The target is the C-terminal domain of a TetR family transcriptional regulator from Gammaproteobacteria. Proteins of this family are typically repressors whose C-terminal domain senses small molecules. The binder is a minibinder of 65 residues. Nothing here is measured: the structures are computed, and the effect of each sequence change is inferred from how a structure prediction model rates the interface.

Target sequence: MENLRVQSSSPVEALKGFIKQVVIDSQNEAPSCMCMLAKTVAELTDDQPELLSVAKNALKSVEDQFAQLIVEAQKKEEIDKSKDPQELARFLQIQITGLRVYAKTSDDNDPLEKMIDELFDHHPFQ

Starting binder, the first parent sequence: SAIAKRGAALLALYRFEDKFFAKLLSIDDSDDADEKRKKIIKEFQKIKKKLEKILKKAAKEADND

Predicted structure:
């Protein structure tokens, strides 16, 4: 799947396209599919430290990529340069978790797409 | 563009991680559960390395714009 929603040199537009595609994916996924963060908290046990470590590394890999795109957005003045890109990346991963869960309850994506379109226009990104 | 390539690679990594954890958490509490988990984790690390290589290449191309 090529990111058809990601067609510009704008890092913020790339992030918006990514999030919209993830929302679509969540609606087409099996009911048992949830974001990795929710599954890590809800289903992993203390007896599986190697598995927990793998999950934390996977979450960090994605957050690092978000942070890199956020730095590029800061360079292009799309995001406030004074903000910590790693903190913003964590915030973004949390927002995506909520959007993915909520998307499974909704047949209408228009409200979610509007939220995504406006996400970077407000605190904490501005 | 280089940003578009990074977006595509990030989506691939994200989708892969979701599928990996869904598969991993579907393993029941049978006697061979630990062995099944080890196999899936090994496969995950191998594929993740390939995806990270793609992401690193895409990031390098963005620097050379």
């Amino acid at each position: 799947m090529e990111n058809l929603r990601v067609q510009s040199s704008s890092p913020v537009e790339a992030l918006k396209g990514f999030i919209k595609q993830v929302v679509i994916d969540s609606q087409n996924e099996a009911p048992s599919c949830m974001c990795m963060l929710a599954k890590t908290v809800a289903e992993l046990t203390d007896d599986q430290p190697e598995l927990l470590s793998v999950a934390k590394n996977a979450l960090k890999s994605v957050e690092d990529q978000f942070a890199q795109l956020i730095v590029e957005a800061q360079k292009k003045e799309e995001i406030d340069k004074s903000k910590d890109p790693q903190e913003l990346a964590r915030f973004l991963q949390i927002q995506i978790t909520g959007l993915r869960v909520y998307a499974k309850t909704s047949d209408d994506n228009d409200p979610l797409e509007k939220m995504i379109d406006e996400l970077f226009d407000h605190h904490p990104f501005q | 563009s280089a940003i578009a390539k990074r977006g595509a690679a990030l989506l691939a990594l994200y989708r892969f991680e979701d599928k990996f954890f869904a598969k991993l958490l579907s393993i029941d509490d049978s006697d061979d559960a630990d062995e099944k988990r080890k196999k899936i984790i090994k496969e995950f690390q191998k594929i993740k390395k390939k995806l990270e290589k793609i992401l690193k290449k895409a990031a390098k191309e963005a620097d050379n714009d």

The site on the target is mostly helical. Greasy residues such as Phe18, Val22, Leu51, Val54 and Val62 lie among polar and charged ones, including Gln65, Gln68, Glu72, Lys75 and Arg100. A loop near Ser8 and Ser9 forms one edge. The binder presents two helices, and its first makes most of the contacts.

What happens when, on the binder's second helix, Phe44 mutates to Leu and Glu52 to Val? The double mutant is predicted to bind more weakly, so the parent sequence stays. In the parent, Phe44 rests on the target's Val54, while Glu52 only grazes Ser61. The model no longer settles on a position for the mutant, leaving no new contacts to read. Leu is smaller than Phe and may fill the space by Val54 less well, but the two mutations are not separated.

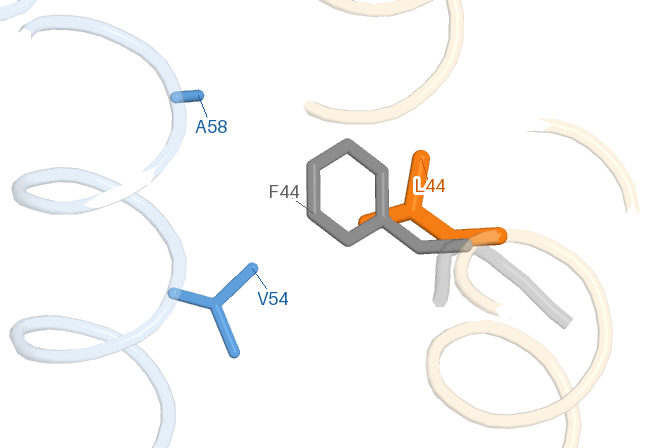
Phe44 to Leu beside target residues Val54 and Ala58, with the old side chain gray, the new one orange and the target blue. In every panel, a dashed line is a polar contact in that particular model; only those that persist from model to model count as bonds in the text.

On the first helix, how does the binder respond to Leu11 to Asn together with Leu24 to Phe? It underperforms in silico by a wide margin, and neither mutation is kept. Leu11 sits against the target's Phe18 and Gln21, and Leu24 against Leu51. Again the model finds no dependable placement for the mutant. Polar Asn is probably a poor partner for Phe18, though Phe24 may share the blame.

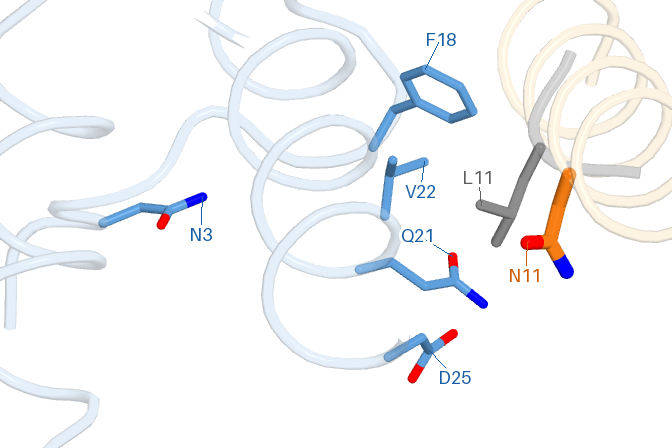
Leu11 to Asn, with target residues Asn3, Phe18, Gln21, Val22 and Asp25.

Does Leu55 to Asn, near the end of the second helix, make a difference? Hardly any: predicted binding is about level, and the parent sequence stays. Both side chains lie against the target's Gln65, a polar neighbor that can plausibly accept either one. The binder's Asp63 also moves out of the neighborhood of Glu72, which carries the same negative charge, yet no clear benefit follows.

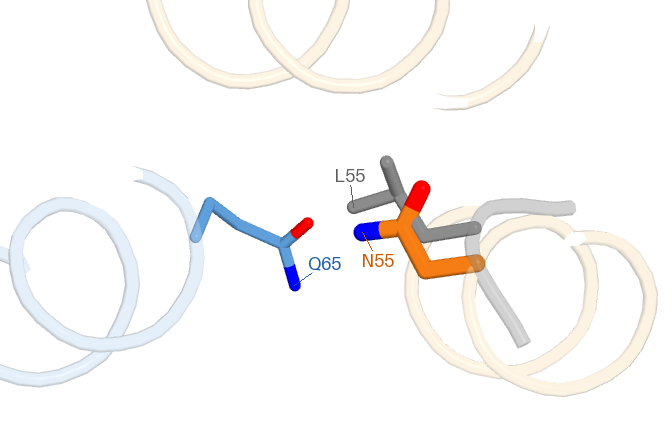
Leu55 to Asn beside the target's Gln65.

Near the start of the first helix, what does Arg6 to Gln do? It outperforms the parent in silico and becomes part of the new parent sequence. Arg6 hydrogen-bonds to the target's Gln68, whereas Gln6 rests on Leu69. Elsewhere, the binder's Ala4 now touches Gln7 and pairs backbone to backbone with Ser8, and its Leu25 reaches Thr40. A shorter, uncharged side chain may simply suit Leu69 better.

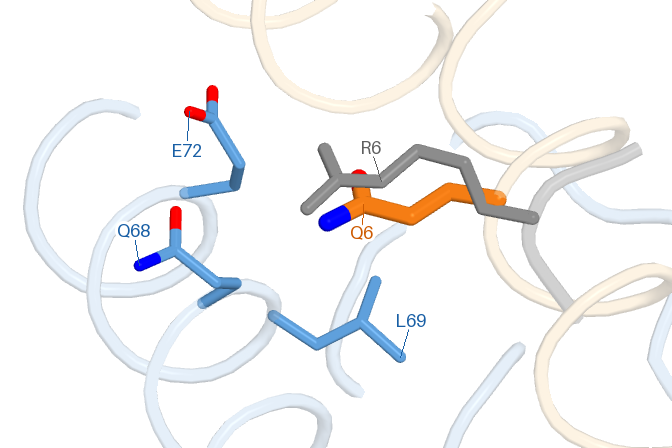
Arg6 to Gln, with target residues Gln68, Leu69 and Glu72.

Can Ala8, on the same helix, become a long, charged Arg? It can, with predicted binding essentially unchanged, but the parent sequence stays. Both residues only brush the target's Val6 and Gln7. The binder's Phe21 and Ala22 gain contact with Met36, and its Leu25 with Lys39, while Ala4 loses its backbone bond to Ser8. These gains and losses may roughly cancel.

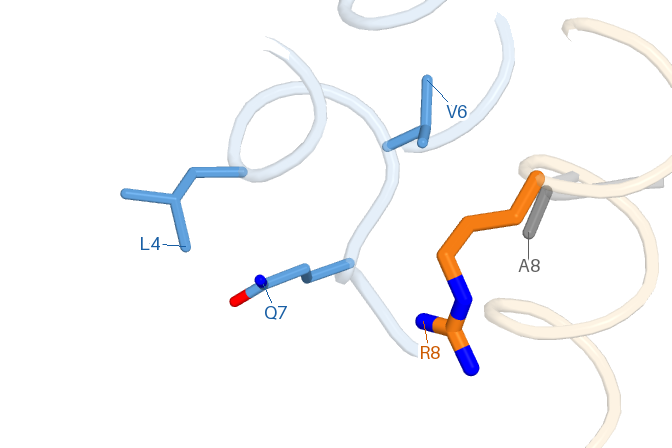
Ala8 to Arg, with target residues Leu4, Val6 and Gln7.

What if Leu55 becomes Lys rather than Asn? The result is another near tie, and Lys is not carried forward. Leu55 lies on the target's Gln65; Lys55 makes only light contact with Gln65 and Gln68. The binder's Leu13 gains Ser61 and Gln65, but Ala4 loses Gln7 and Ser8, and Tyr14 loses Met34. Position 55 seems tolerant of a polar or charged side chain here.

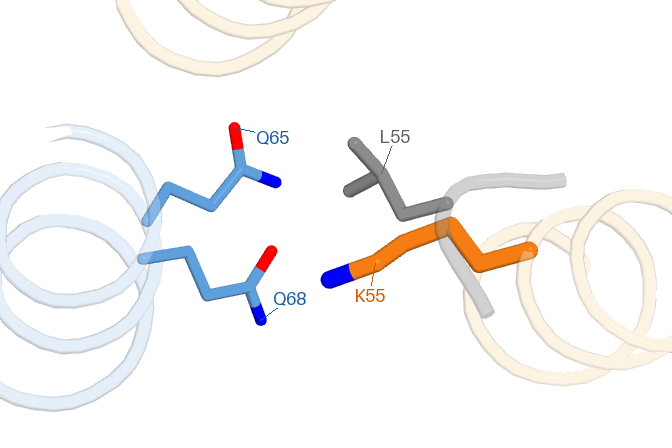
Leu55 to Lys, with target residues Gln65 and Gln68.

How much is lost when Tyr14 mutates to Thr and Lys48 to Gln? Surprisingly little: the prediction barely moves, and the parent sequence stays. Tyr14 touches the target's Phe18, Val22, Met34, Val62 and Arg100, and hydrogen-bonds to Arg100; Thr14 keeps only Phe18. Lys48 gives up a hydrogen bond to Ser61, and Gln48 merely skims that area. Ala4 also loses its loop contacts, while Leu13 gains Val62. The contacts do not explain why so much loss costs so little.

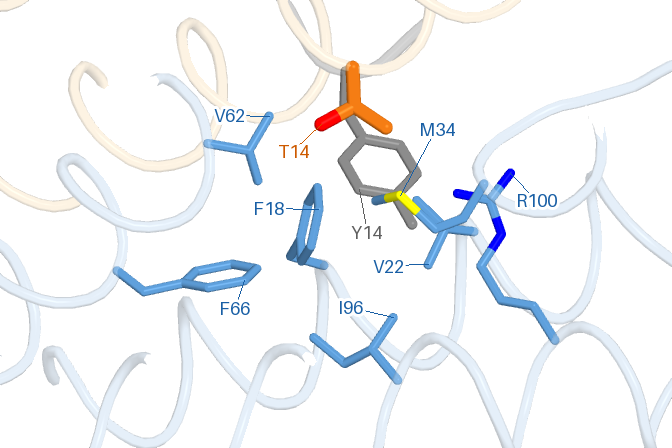
Tyr14 to Thr, with target residues Phe18, Val22, Met34, Val62, Phe66, Ile96 and Arg100.

On the second helix, what do Leu55 to Gly and Lys56 to Asn do together? The pair is predicted to bind far more tightly, and both mutations join the parent sequence. Leu55 gives up its contact with the target's Gln65, and Gly55 only grazes Gln65 and Gln68. Lys56 has no lasting contact, but Asn56 hydrogen-bonds to both glutamines. Leu13 gains Ser61 and Val62, and Phe21 gains Met36, while Leu10 loses Gln65 and Arg15 its salt bridge with Asp25. Polar Asn matches the polar glutamines, perhaps helped by the small Gly beside it; the step cannot divide the credit.

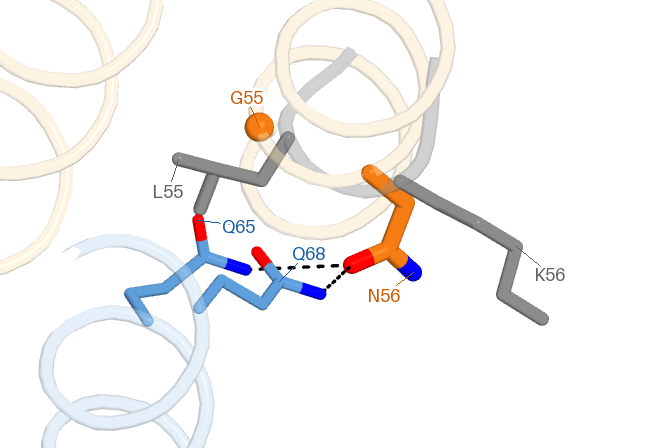
Leu55 to Gly and Lys56 to Asn, with target residues Gln65 and Gln68.

Next, what follows from Tyr14 to Trp with Asp63 to Leu? This pair underperforms in silico, and the parent sequence stays. Trp14 keeps the target's Phe18, Val22 and Val62 and adds Cys35 and Ile96, but loses Arg100 and the hydrogen bond to it. Asp63 forms a salt bridge with Lys75, despite sitting near acidic Glu72; uncharged Leu63 cannot, and touches both only lightly. Either loss could matter.

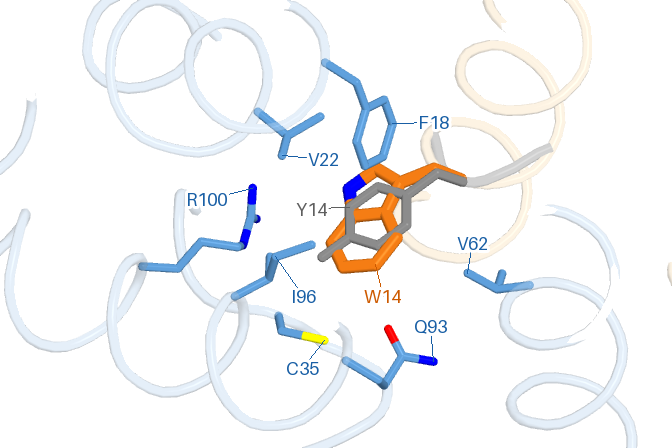
Tyr14 to Trp, with target residues Phe18, Val22, Cys35, Val62, Gln93, Ile96 and Arg100.

Is greasy Ile3 needed at the loop edge, or will Thr do? Thr does about equally well by prediction, though it is not adopted. Ile3 lies against the target's Ser9, Pro11 and Glu72. Thr3 keeps Ser9 and Pro11 and hydrogen-bonds to the backbone of Ser9, which may make up for losing Glu72. The binder's Arg15 also regains its salt bridge with Asp25.

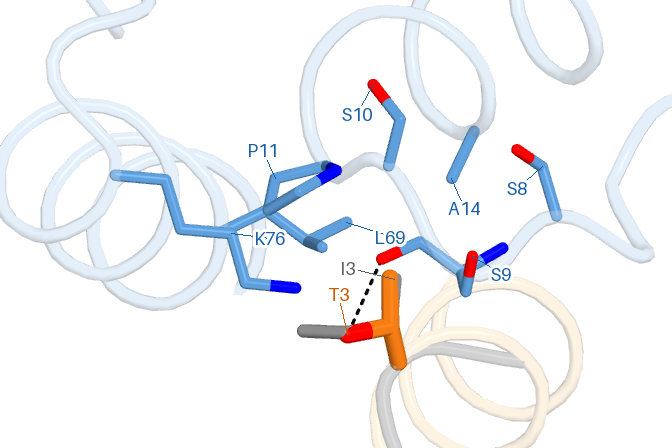
Ile3 to Thr, with target residues Ser8, Ser9, Ser10, Pro11, Ala14, Leu69 and Lys76.

What if the same Ile3 to Thr comes with Gly55 to Met? Now the binder is predicted to bind far more weakly, and the parent sequence stays. Met55 presses on the target's Gln65, while neighboring Asn56 loses its hydrogen bond to that residue. Leu13 also loses Val62, and Glu52 loses Ser61. Because Thr3 alone is nearly neutral, suspicion falls on Met55, whose bulk may disturb Asn56, or on the combination.

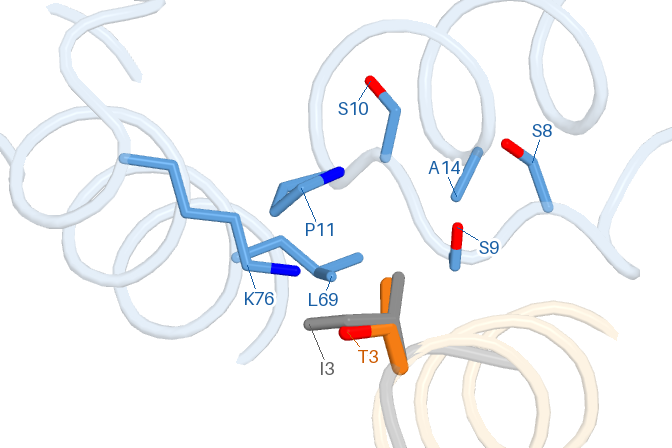
Ile3 to Thr in the pair with Gly55 to Met, with target residues Ser8, Ser9, Ser10, Pro11, Ala14, Leu69 and Lys76.

And Ile3 to His with Asn56 to Leu? This is also far weaker by prediction, and neither mutation is kept. His3 still touches the target's Pro11, but trades Ser9 and Glu72 for Ser10. Leu56 loses both hydrogen bonds, to Gln65 and Gln68, and only skims Gln68. A greasy side chain cannot replace those bonds, a likely cause, although His3 is not tested alone.

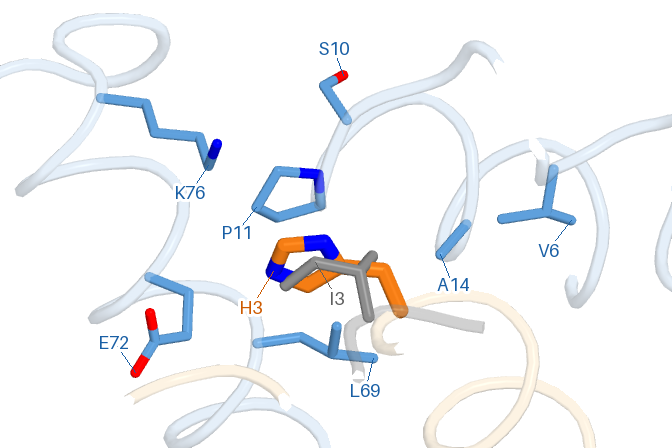
Ile3 to His, with target residues Val6, Ser10, Pro11, Ala14, Leu69, Glu72 and Lys76.

How does the second helix take Phe44 to Asn plus Asp63 to Glu? Not well: the pair is predicted to bind more weakly, and the parent sequence stays. Phe44 rests on the target's Val54, and polar Asn44 finds no lasting partner. Glu63 keeps the negative charge but loses the salt bridge with Lys75. Losing the aromatic contact is a plausible reason, but the pair leaves it unproven.

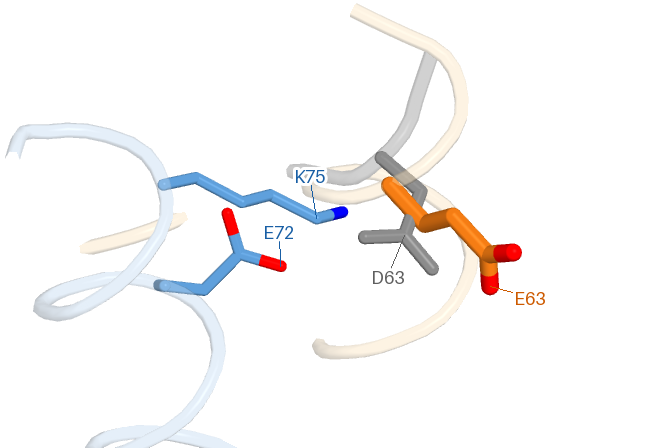
Asp63 to Glu, with target residues Glu72 and Lys75.

At the binder's start, do Ser1 to Ala and Lys5 to Met matter? Together they underperform in silico, so the parent sequence stays. Yet Ser1 only brushes the target's Ser8 and Ser9, Ala1 touches nothing steadily, and position 5 has no lasting contact before or after. The contacts offer no real explanation.

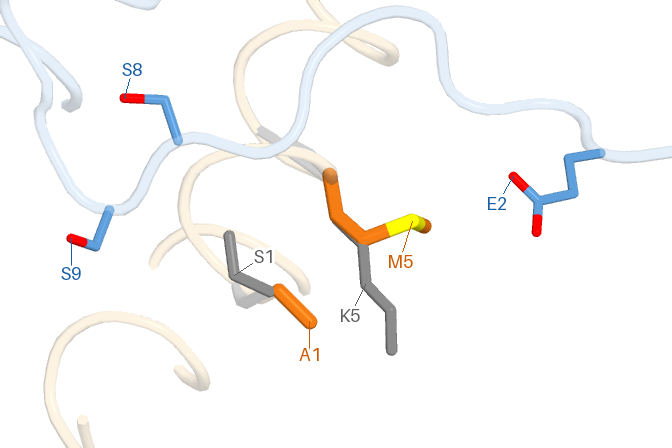
Ser1 to Ala and Lys5 to Met, with target residues Glu2, Ser8 and Ser9.

Could larger or more aromatic side chains help, with Ala8 to Leu and Arg15 to Tyr? They are predicted to bind more weakly, and the parent sequence stays. Position 8 makes only glancing contact either way, with the target's Leu4 before and Val6 after. Arg15 grazes Gln21 and Glu29, while Tyr15 settles on Val22. Removing a positive charge near acidic Glu29 may hurt, but the contacts do not settle it.

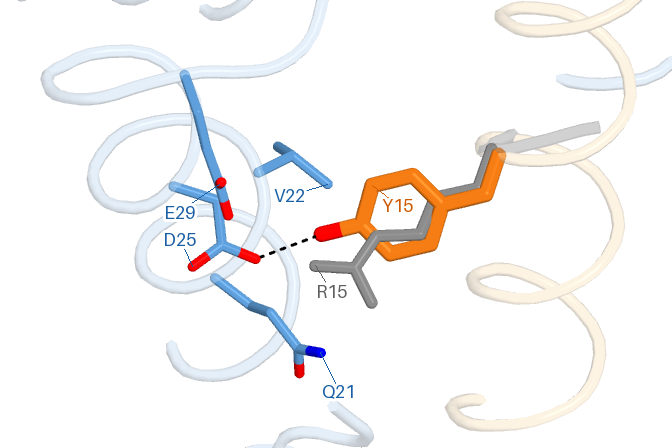
Arg15 to Tyr, with target residues Gln21, Val22, Asp25 and Glu29.

Can polar side chains stand in for two leucines, through Leu13 to Thr and Leu25 to His? The swap underperforms in silico, and both leucines stay. Leu13 lies on the target's Ser61 and Val62; Thr13 instead hydrogen-bonds to Gln65. His25 keeps Lys39 and Thr40, adds Met36 and hydrogen-bonds to Thr40. However, Asn56 loses its bond to Gln65, and Ala22 and Glu52 lose contacts. Thr13 is perhaps too small and polar to replace Leu beside Val62.

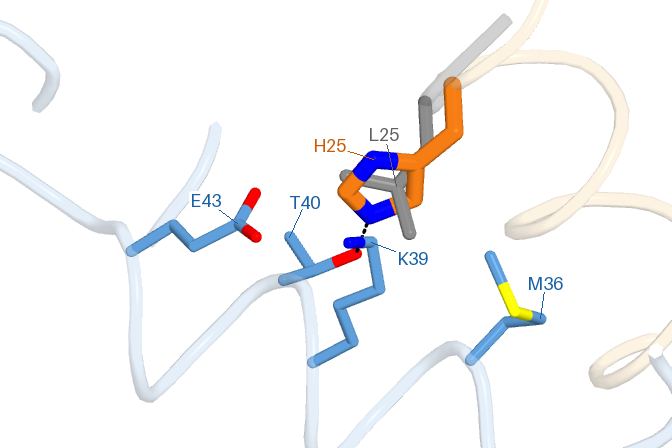
Leu25 to His, with target residues Met36, Lys39, Thr40 and Glu43.

What does Tyr14 to Trp do by itself? It is still predicted to bind more weakly, and the parent sequence stays. Trp14 touches the same target residues, Phe18, Val22, Val62 and Arg100, but lacks the hydrogen bond to Arg100. That loss may contribute, yet Thr14 also lacks the bond and came out level, in an earlier parent and alongside another mutation. Trp's greater bulk may matter too.

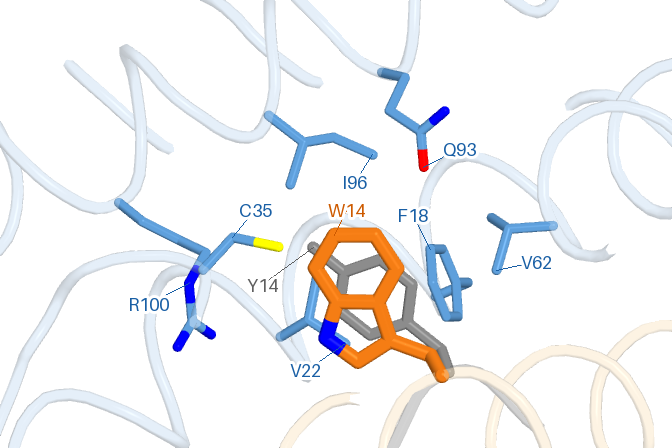
Tyr14 to Trp on its own, with target residues Phe18, Val22, Cys35, Val62, Gln93, Ile96 and Arg100.

The best design overall is therefore the last parent sequence, with Arg6 to Gln, Leu55 to Gly and Lys56 to Asn. It is predicted to bind far more tightly than the starting binder.

Final binder: SAIAKQGAALLALYRFEDKFFAKLLSIDDSDDADEKRKKIIKEFQKIKKKLEKIGNKAAKEADND

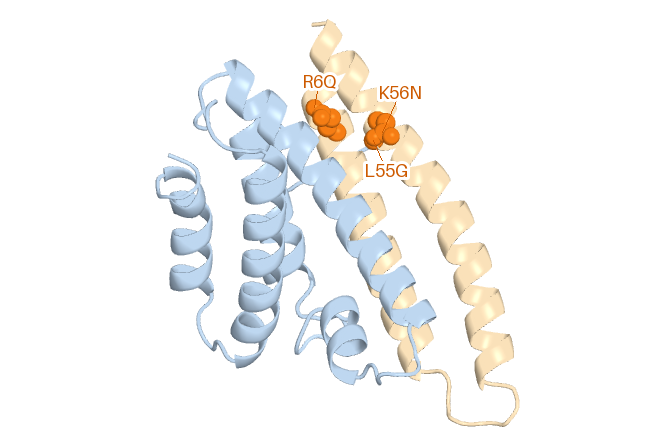
The whole final complex, with the target pale blue, the binder pale orange and the side chains that differ from the start shown as orange spheres.

What does this target want from a binder? The predictions favor a first helix with a greasy face: Leu10, Leu11 and Tyr14 around the target's Phe18, Leu13 by Val62, Phe20 and Phe21 by Val54, and Leu24 by Leu51. Replacing Leu11, Leu13 or Leu24 goes badly, though only ever in pairs. At position 14, Tyr is favored over Trp, while Thr remains an open question. Gln6 is the clearest single gain, resting on Leu69.

On the second helix, the predictions favor an aromatic Phe44 against Val54, and a small Gly55 next to a polar Asn56 that can bond to Gln65 and Gln68. Asp63 appears useful opposite Lys75, but its changes are never tested alone. Position 3 accepts Ile or Thr, and Arg at position 8 is tolerated. What to avoid, as far as the predictions go, is bulk at 55, a greasy residue at 56, and polar replacements among the buried leucines.